# Fitting an antibody to a greasy, charged patch on RatA

An antibody facing exposed hydrophobic side chains next to a cluster of charges has two jobs. It must cover the greasy surface closely, and it must give the charged groups partners that compensate for the water they lose. This site on ribosome association toxin RatA, from unclassified Gammaproteobacteria, poses both problems.

Target sequence: MNLRFLYLAALIPLAAQPGELRHAGLLHRGGEYIVHVDADMDANSDTVHAILTDYERLERISPVLDEATLISTQPLRLRLRAHTCILFYCFHVKAVGEIVERGPGFIAATLIPGESDFRQGALACEVQEARAGASRVHLSGTVVPAFWIPPVIGPYILQRKLVREAGAVIDRIEALAAHE

Starting antibody Fv: VH: QVQLVQSGGEVKKPGASVKVSCKASGYTLDDLLISWVRQAPGQGLEWMGWILLPLGVTNYEQKFQGRVTMTTDTSTGTAYMELRSLTSDDTAVYYCARLYWDDDSTNYKIYMDVWGQGTTVTVSS VL: DIQLTQSPDSLAVSLGERATINCKSSQSLSHPYYNGSNLAWYQQKPGQPPKLLIYWTSTRASGVPDRFSGSGSGTDFTLTISSLQAEDVAVYYCQQTRNPPLTFGGGTKVDIK

The predicted pose of the binder on its target:
């Protein structure tokens, strides 16, 4: 690359790079759903973390959320209600989780059985600075639903929905970050 | 744009089977849901069932359970409907149609947006 | 199973006048999580496959003229052709896609008076 190309590139306006879903995977084994999501976001890690920990306004990043309510602050407990359909089978799901925030950019949740439509579950989200103004987000965990999911077609469609939802969440987080 | 092209018309005797093909083109394969609908002469539309490509998962209307088999060939994007033990009451035009379904979690809309041209099956003794 | 009853079975309407077709469901098509219902309307001309006109109760499919409109909720639905044209002579079917089996109404034949 010669200096004249570098000079011309410097005249291009500094615009935020679009976010990118690097990986979204859902594995179903013996009633367990194992989730991994890796994403790049065109927003600094402090802003992304602030958006992700604004627990009572999480519906602004996820259109499937019907409710996000802090039911306790010590310990930190969050109730989520969400909906989805697998073709003609529609679900309204309640999750109650105890949240732990550790250091910059680490959020973990443990689902509370009996108060959730899950027999068990644990999820962790890590937000890391990739470079100035950009972040990498990693979500991982395992959940065990306490409700019937159609065999074969359910895991197939849920994997596809995970990819689409993760992409939409990235876009919405970036849009929120751009207005701050 | 999605197009559905069906196999040609067939004349069958009672007790025989018929297998109708429906080749899809102009789409991504991974969300294609094909529904089969028939129409007897001078009659209305009768839903028979659907099949989801590429999984081969089916749902049949109870009237046809045990007589119908729907299959797919994902390598060619083709759906098949086989109807066995034919009678004169099975004389009809058989349509395949894409059942569009919204995989965007903000919307839940399902409808038959693209139809094949129809395949006439005549069962005569 | 959800059954759909269309009325009338046939309808003769003068050119440029309003045609109204009703579709009644044996069960509510309302969805607890969404506004609107999975109720579609199809037009079928002789020797042709059905053509989608309306989905989600009231949304016109691409390329469908503005004179076609759908309305309704719960168990009662209506297709309206505000100003009947010669090319609108056809049989019209409603279909529910709330639950399998994905049943159709019996059809309504629309003719010019």
């Amino acid at each position: 690359m010669n200096l004249r190309f570098l000079y011309l590139a410097a005249l291009i306006p500094l615009a935020a790079q679009p976010g990118e879903l690097r990986h979204a995977g859902l594995l179903h084994r013996g009633g367990e759903y194992i989730v991994h999501v890796d994403a790049d976001m065109d927003a600094n890690s402090d802003t992304v973390h602030a958006i992700l920990t604004d627990y009572e306004r999480l519906e602004r990043i996820s259109p499937v959320l019907d409710e996000a309510t802090l039911i306790s602050t010590q310990p930190l407990r969050l109730r989520l209600r969400a909906h989805t359909c697998i073709l003609f089978y529609c679900f309204h799901v309640k999750a109650v989780g105890e949240i732990v925030e550790r250091g910059p950019g680490f959020i973990a949740a443990t689902l509370i059985p009996g108060e959730s439509d899950f027999r068990q579950g644990a999820l962790a989200c890590e937000v890391q600075e990739a470079r100035a103004g950009a972040s990498r987000v990693h979500l991982s965990g395992t959940v065990v639903p306490a409700f019937w999911i159609p065999p074969v077609i359910g895991p197939y469609i849920l994997q596809r929905k995970l990819v689409r939802e993760a992409g939409a969440v990235i876009d919405r987080i970036e849009a929120l970050a751009a207005h701050e | 744009q999605v197009q559905l092209v069906q196999s040609g018309g067939e004349v069958k005797k009672p007790g025989a089977s018929v297998k109708v093909s429906c080749k899809a083109s102009g789409y991504t394969l991974d969300d294609l849901l094909i529904s089969w609908v028939r129409q007897a002469p001078g009659q209305g539309l009768e839903w028979m069932g659907w099949i989801l490509l590429p999984l081969g998962v089916t749902n049949y209307e109870q009237k046809f359970q045990g007589r119908v088999t729907m299959t797919t060939d994902t390598s060619t994007g083709t759906a098949y409907m086989e109807l066995r033990s034919l009678t004169s009451d099975d004389t009809a035009v058989y349509y395949c149609a894409r059942l569009y379904w919204d995989d965007d979690s903000t919307n839940y809309k399902i409808y038959m947006d693209v139809w094949g041209q129809g395949t006439t099956v005549t069962v005569s003794s | 199973d959800i059954q759909l009853t269309q009325s009338p079975d046939s309808l003769a309407v003068s050119l440029g006048e309003r045609a109204t077709i009703n579709c009644k469901s044996s069960q509510s098509l309302s969805h607890p999580y969404y506004n609107g219902s999975n109720l579609a309307w199809y037009q079928q001309k002789p020797g042709q496959p059905p053509k989608l006109l309306i989905y989600w109760t009231s949304t016109r499919a691409s390329g469908v003229p503005d004179r076609f409109s759908g309305s309704g909720s719960g168990t009662d639905f209506t297709l309206t052709i505000s100003s009947l044209q010669a090319e609108d002579v056809a049989v019209y079917y409603c279909q529910q896609t709330r639950n399998p089996p994905l049943t159709f109404g019996g059809g309504t034949k629309v003719d010019i008076k």

Numbering runs sequentially along each chain. The structures and binding effects described here, however plausible, are computed predictions and not measurements.

The target presents Leu87 and Phe88 on a loop flanked by strands, alongside a helical surface bearing Ile153, Tyr156, Arg160 and Arg164. Each candidate is compared with the working design, initially the starting antibody.

## Heavy-chain P54Y

P54Y, in CDR-H2, leaves predicted affinity essentially unchanged. Proline only grazes target Tyr156, while tyrosine rests against it. The added contact brings no evident benefit, so proline stays.

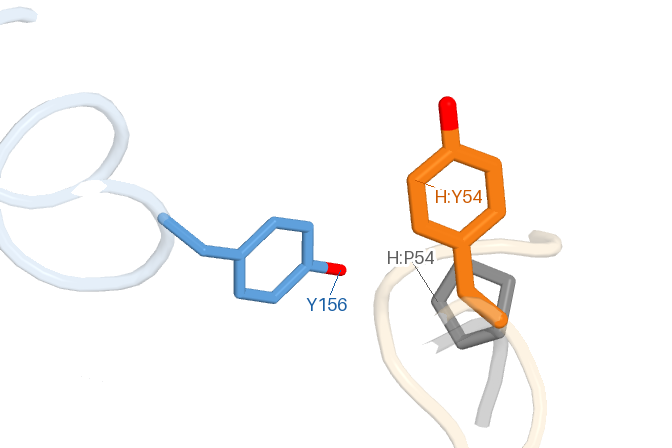
Heavy-chain P54Y beside target Tyr156, with the old side chain gray, the new one orange and target residues blue. Dashes in these pictures mark polar contacts in a single prediction; the text goes by what most predictions agree on, which may be fewer bonds.

## Light-chain Y33H + P100I

Y33H + P100I ranks level with the working design and is not kept. In CDR-L1, histidine retains Tyr33's contacts with target His83 and His92, but loses Cys90 and a hydrogen bond to the His92 backbone. In CDR-L3, isoleucine meets target Phe88 as proline does.

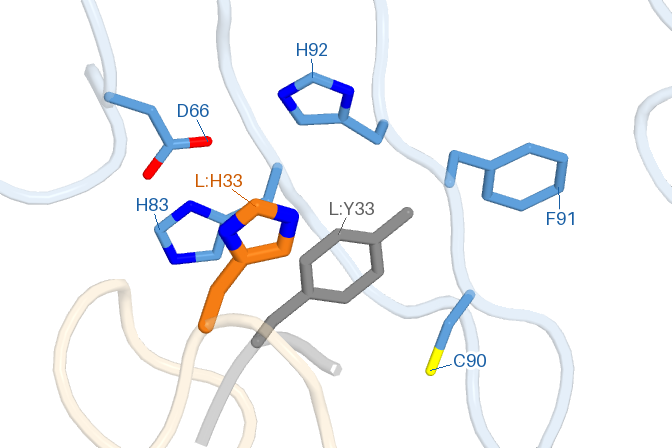
Light-chain Y33H near target His83, Cys90 and His92.

## Heavy-chain D103R

D103R is predicted to weaken binding. Asp103 in CDR-H3 forms a salt bridge with target Arg164, whereas arginine puts a positive charge near both Arg160 and Arg164. Trading attraction for repulsion is the likely cost, and aspartate stays.

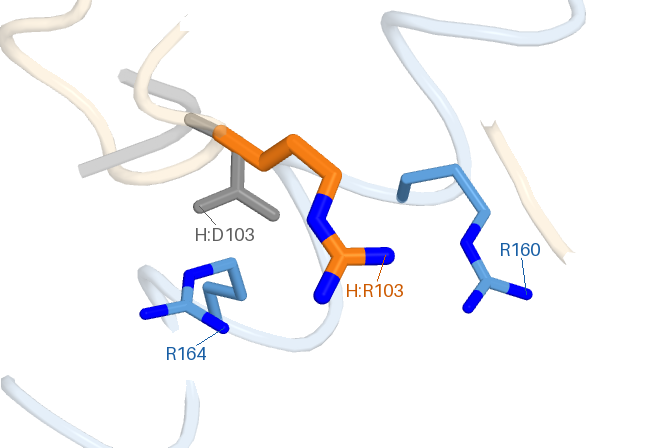
Heavy-chain D103R beside target Arg160 and Arg164.

## Heavy-chain L55F + light-chain Y33R

This pair ranks worse and is dropped. Phenylalanine in CDR-H2 keeps leucine's contact with target Tyr156 and adds Val152. Arginine in CDR-L1 retains only target His83, giving up Cys90, His92 and the backbone hydrogen bond. Either replacement could be responsible.

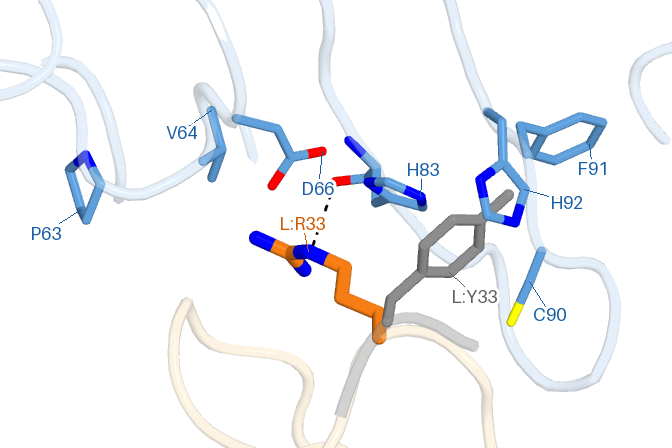
Light-chain Y33R near target His83, Cys90 and His92.

## Heavy-chain S105P + light-chain R98I

Predicted binding holds steady with S105P + R98I. Ser105 in CDR-H3 sits at the fringe of the interface, and proline settles more fully against target Pro63 and Val64. CDR-L3 position 98 only skims target Phe88 with either side chain. Neither replacement is kept.

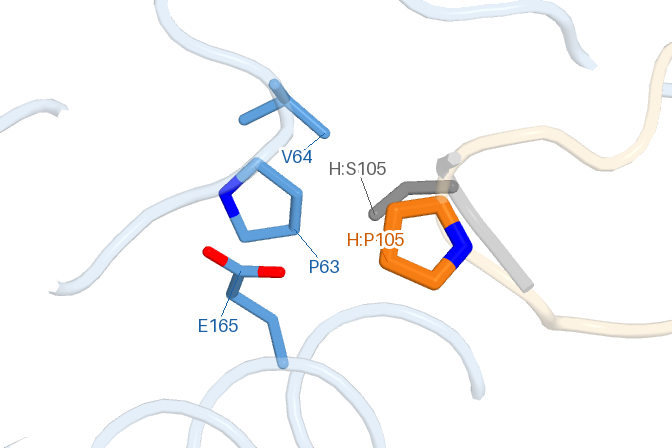
Heavy-chain S105P near target Pro63, Val64 and Glu165.

## Heavy-chain D31W + L55E

D31W + L55E is expected to reduce affinity and is set aside. Tryptophan in CDR-H1 reaches target Ile153 and Tyr156 but sacrifices Asp31's salt bridge to Arg160. Glutamate in CDR-H2 leaves target Tyr156 for Val152, placing a charge against a nonpolar side chain. Light-chain Tyr33 also loses its backbone hydrogen bond. Any of these changes may contribute.

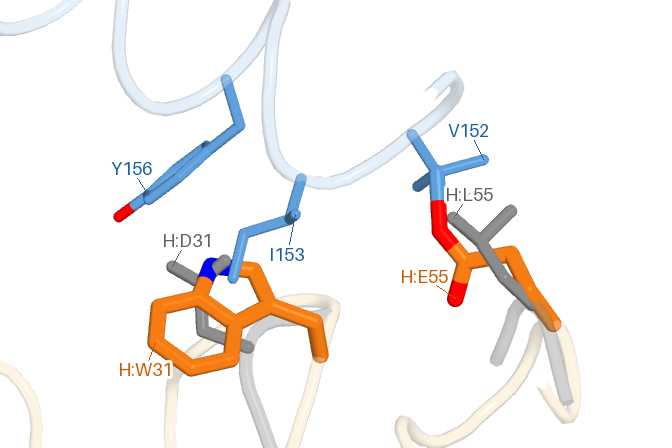
Heavy-chain D31W + L55E near target Val152, Ile153 and Tyr156, with the old binder overlaid on the new pose.

## Heavy-chain L33V + T106L

The L33V + T106L candidate ranks worse and goes no further. Shortening Leu33 in CDR-H1 removes a faint contact with target Leu87. CDR-H3 position 106 shifts from brushing target Pro63 to brushing Cys85 and Lys161, while light-chain Tyr34 gains a hydrogen bond to target His83. These modest changes do not clearly explain the decline.

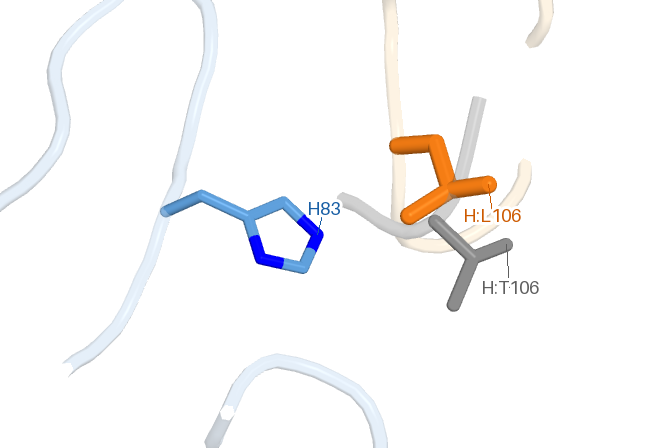
Heavy-chain T106L and target His83, with the old binder overlaid on the new pose.

## Heavy-chain I110G

With I110G, binding is predicted to weaken. Ile110 in CDR-H3 lies against target Phe88, and glycine makes no lasting contact. The loss probably reflects poorer cover for the aromatic ring, perhaps along with a more flexible loop. Isoleucine stays.

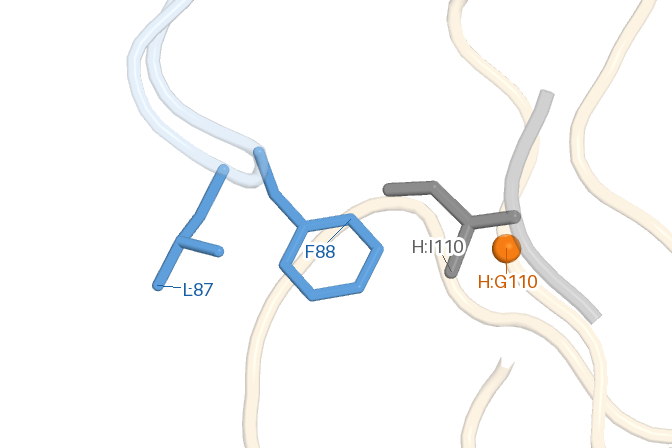
Heavy-chain I110G beside target Leu87 and Phe88.

## Heavy-chain D31S + I110G

D31S + I110G ranks far worse and is discarded. Glycine again withdraws most of the contact with target Phe88, and neutral serine cannot reproduce Asp31's salt bridge to target Arg160. Since the drop exceeds that of I110G alone, the charge pair appears to matter in this setting.

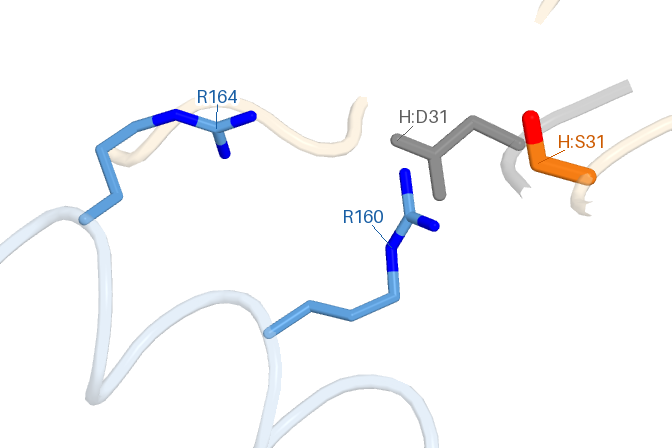
Heavy-chain D31S near target Arg160 and Arg164.

## Heavy-chain Y108G + light-chain N99F

Y108G + N99F makes little difference to predicted affinity. Tyr108 in CDR-H3 touches target Cys85, Leu87 and Cys90 and hydrogen-bonds to the Leu87 backbone, all of which glycine gives up. Phenylalanine in CDR-L3 turns a glancing contact into packing with target Phe88 and Tyr89. That may compensate, or the tyrosine may contribute less than its contacts suggest. The pair is not kept.

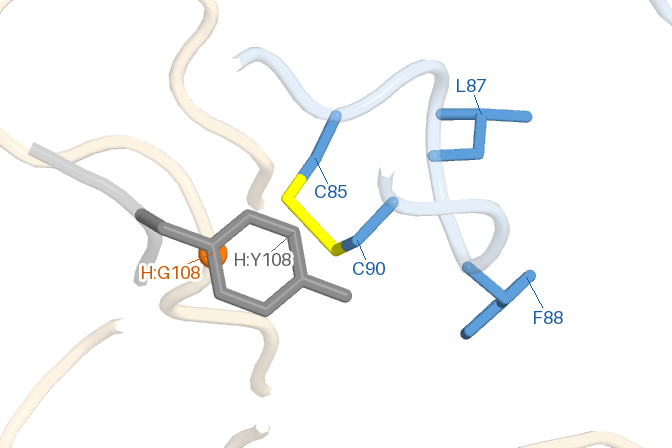
Heavy-chain Y108G near target Cys85, Leu87, Phe88 and Cys90.

## Heavy-chain S105I + light-chain N99G

This combination ranks on a par with the working design, which stands. Isoleucine in CDR-H3 reaches target Val64, Thr84 and Lys161, while glycine in CDR-L3 remains as marginal to target Phe88 as asparagine. Extra nonpolar contact at heavy-chain position 105 again shows no net gain.

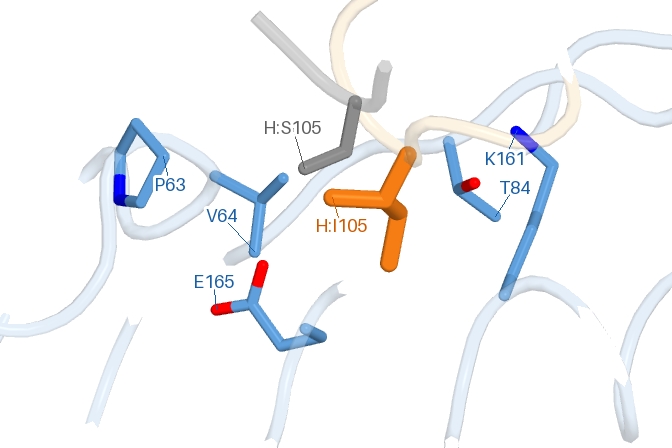
Heavy-chain S105I among target Pro63, Val64, Thr84, Lys161 and Glu165.

## Heavy-chain Y108W + light-chain Y33G

No clear change in affinity is expected from Y108W + Y33G, and neither is retained. Tryptophan preserves the hydrogen bond to the target Leu87 backbone and meets Cys85, Phe88 and Cys90. Glycine removes nearly all of light-chain Tyr33's contacts, though neighboring Tyr34 picks up target Cys85. The Tyr33 ring seems dispensable, at least in this combination.

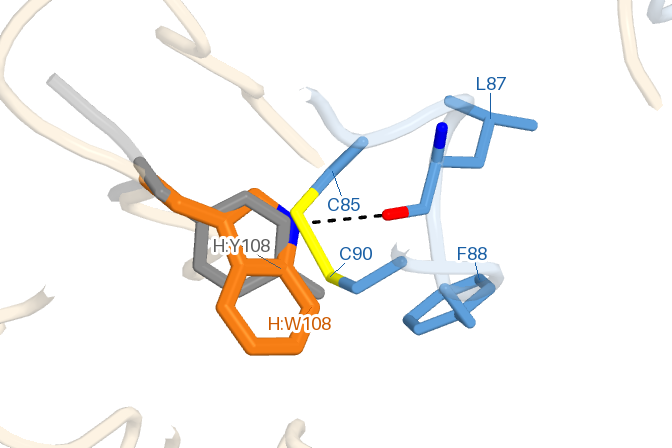
Heavy-chain Y108W near target Cys85, Leu87, Phe88 and Cys90.

## Heavy-chain S105I + Y108T

The ranking barely moves with S105I + Y108T, so the working design remains. Isoleucine contacts target Pro63, Val64 and Glu165, while threonine loses the tyrosine's hold on the target. Heavy-chain Trp101 gains target Arg160 and heavy-chain Ile110 gains target Leu87, suggesting that other parts of CDR-H3 can take up the slack.

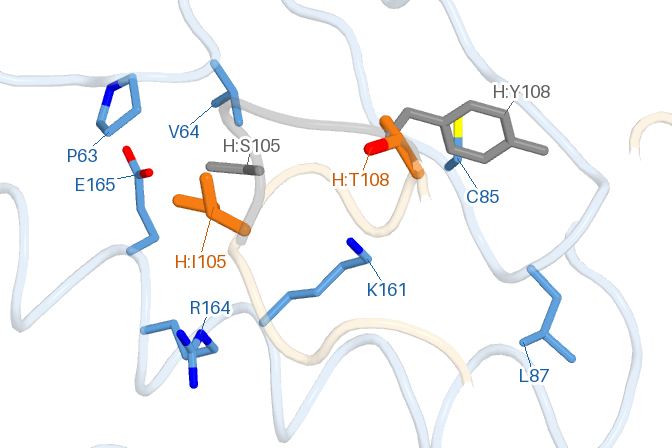
Heavy-chain S105I + Y108T near target Pro63, Val64, Cys85, Leu87 and Glu165.

## Heavy-chain L52F + light-chain P100E

L52F + P100E is predicted to strengthen binding and becomes the working design. Leu52 in CDR-H2 contacts target Ile153, whereas phenylalanine's broader ring spans both Ile153 and Tyr156. Glutamate in CDR-L3 maintains proline's contact with target Phe88. Heavy-chain Leu33, Leu99 and Ser105 also close in on target Leu87, Phe88 and Pro63, respectively. This candidate alone cannot divide the credit between its replacements.

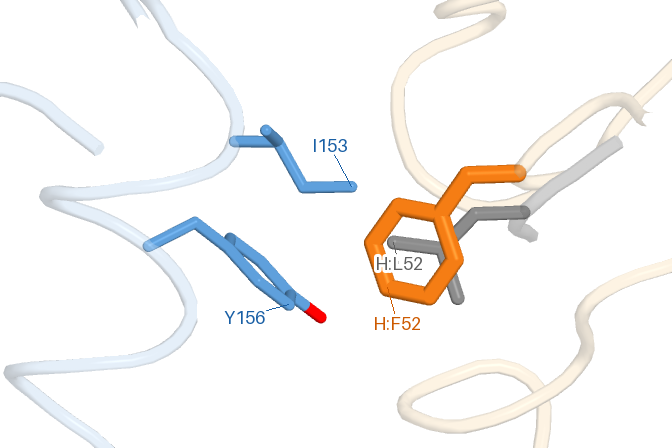
Heavy-chain L52F beside target Ile153 and Tyr156.

## Heavy-chain F52I

F52I ranks worse than the new working design. Isoleucine keeps target Ile153 but loses Tyr156, and a new hydrogen bond from heavy-chain Asp31 to that tyrosine does not make up the difference. Both leucine and isoleucine fall short of Tyr156, which suggests that the ring's reach is useful. Phenylalanine stays.

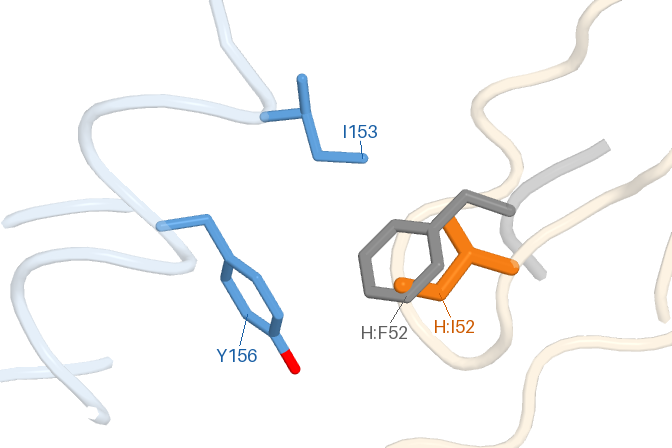
Heavy-chain F52I beside target Ile153 and Tyr156.

## Heavy-chain W101L

Predicted affinity is much the same after W101L, which is not adopted. Both side chains contact target Leu87 from CDR-H3, so a smaller hydrophobe may suffice. Elsewhere, light-chain Tyr33 gains target Cys90, while heavy-chain Leu33 and Val57 lose target Leu87 and Val152.

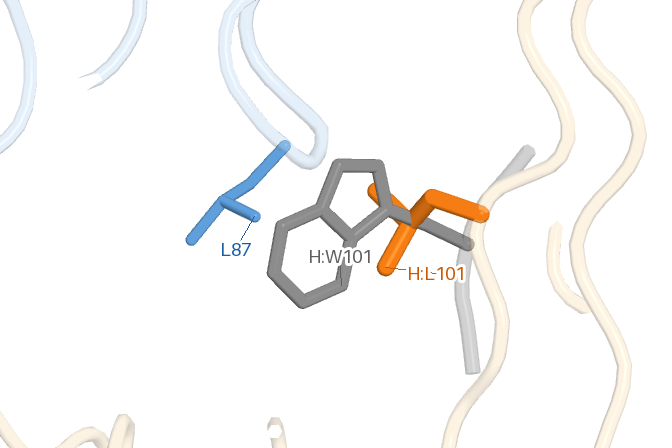
Heavy-chain W101L beside target Leu87.

## Heavy-chain Y108N

Y108N is expected to enhance affinity and is carried forward. Asparagine gives up packing with target Leu87 but keeps the hydrogen bond to its backbone and the contact with Cys85. Around it, heavy-chain Ile110 reaches target Leu87, and heavy-chain Ser105 leaves target Pro63 to hydrogen-bond with Glu165. Heavy-chain Asp103 trades a salt bridge with target Lys161 for one with Arg160, which heavy-chain Asp31 relinquishes.

A compact side chain that preserves the backbone bond may let the loop settle better. Glycine and threonine lose that bond and tryptophan keeps it with more bulk, although each of those comes with a second replacement.

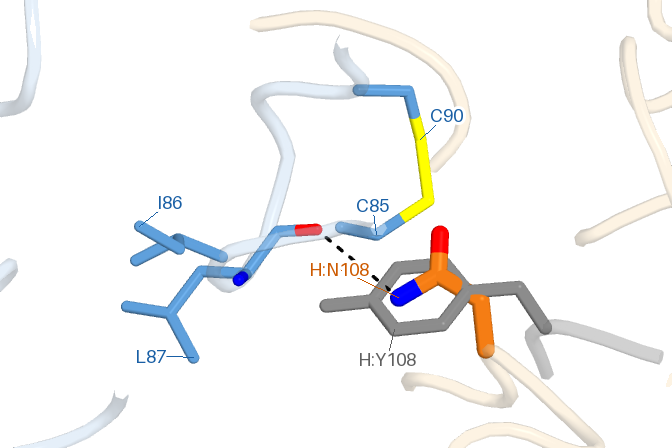
Heavy-chain Y108N near target Cys85, Ile86, Leu87 and Cys90.

## What this site asks of a binder

The best design carries heavy-chain L52F + Y108N and light-chain P100E. It ranks far better than the starting antibody, and its interface is predicted with confidence.

Final sequence: VH: QVQLVQSGGEVKKPGASVKVSCKASGYTLDDLLISWVRQAPGQGLEWMGWIFLPLGVTNYEQKFQGRVTMTTDTSTGTAYMELRSLTSDDTAVYYCARLYWDDDSTNNKIYMDVWGQGTTVTVSS VL: DIQLTQSPDSLAVSLGERATINCKSSQSLSHPYYNGSNLAWYQQKPGQPPKLLIYWTSTRASGVPDRFSGSGSGTDFTLTISSLQAEDVAVYYCQQTRNEPLTFGGGTKVDIK

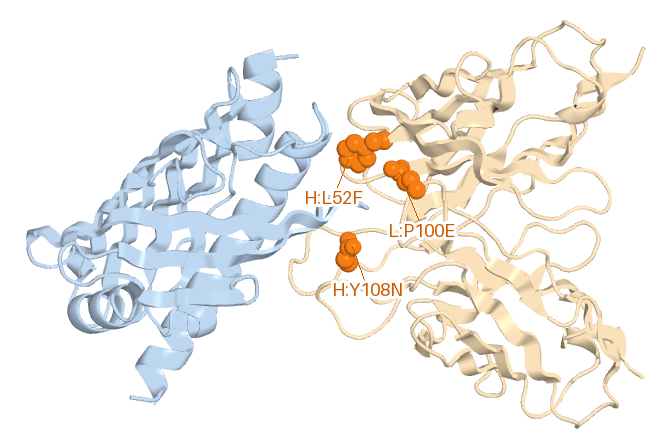
The final complex, with the target pale blue, the binder pale orange and side chains that differ from the start shown as orange spheres.

The predictions favor close hydrophobic cover for target Leu87 and Phe88. Heavy-chain Trp50 and Ile110 meet both, supported by heavy-chain Leu33 and Trp101 and light-chain Leu102, with leucine tolerated at heavy-chain position 101. Light-chain Glu100 also touches target Phe88 and hydrogen-bonds to Tyr89, though its own contribution is untested.

Along the target helix, the predictions favor an aromatic ring at heavy-chain position 52 spanning Ile153 and Tyr156, and an acid at heavy-chain position 103 pairing with Arg160 and Arg164. At heavy-chain position 108, they favor a small polar side chain that preserves the bond to the target Leu87 backbone.

They argue against placing positive charge near the target arginines, stripping the side chain from heavy-chain Ile110, or removing heavy-chain Asp31 while it is Arg160's partner. Added bulk at heavy-chain positions 54 and 105 shows no predicted payoff in these candidates, so a larger contact surface is not by itself a reason to keep a replacement.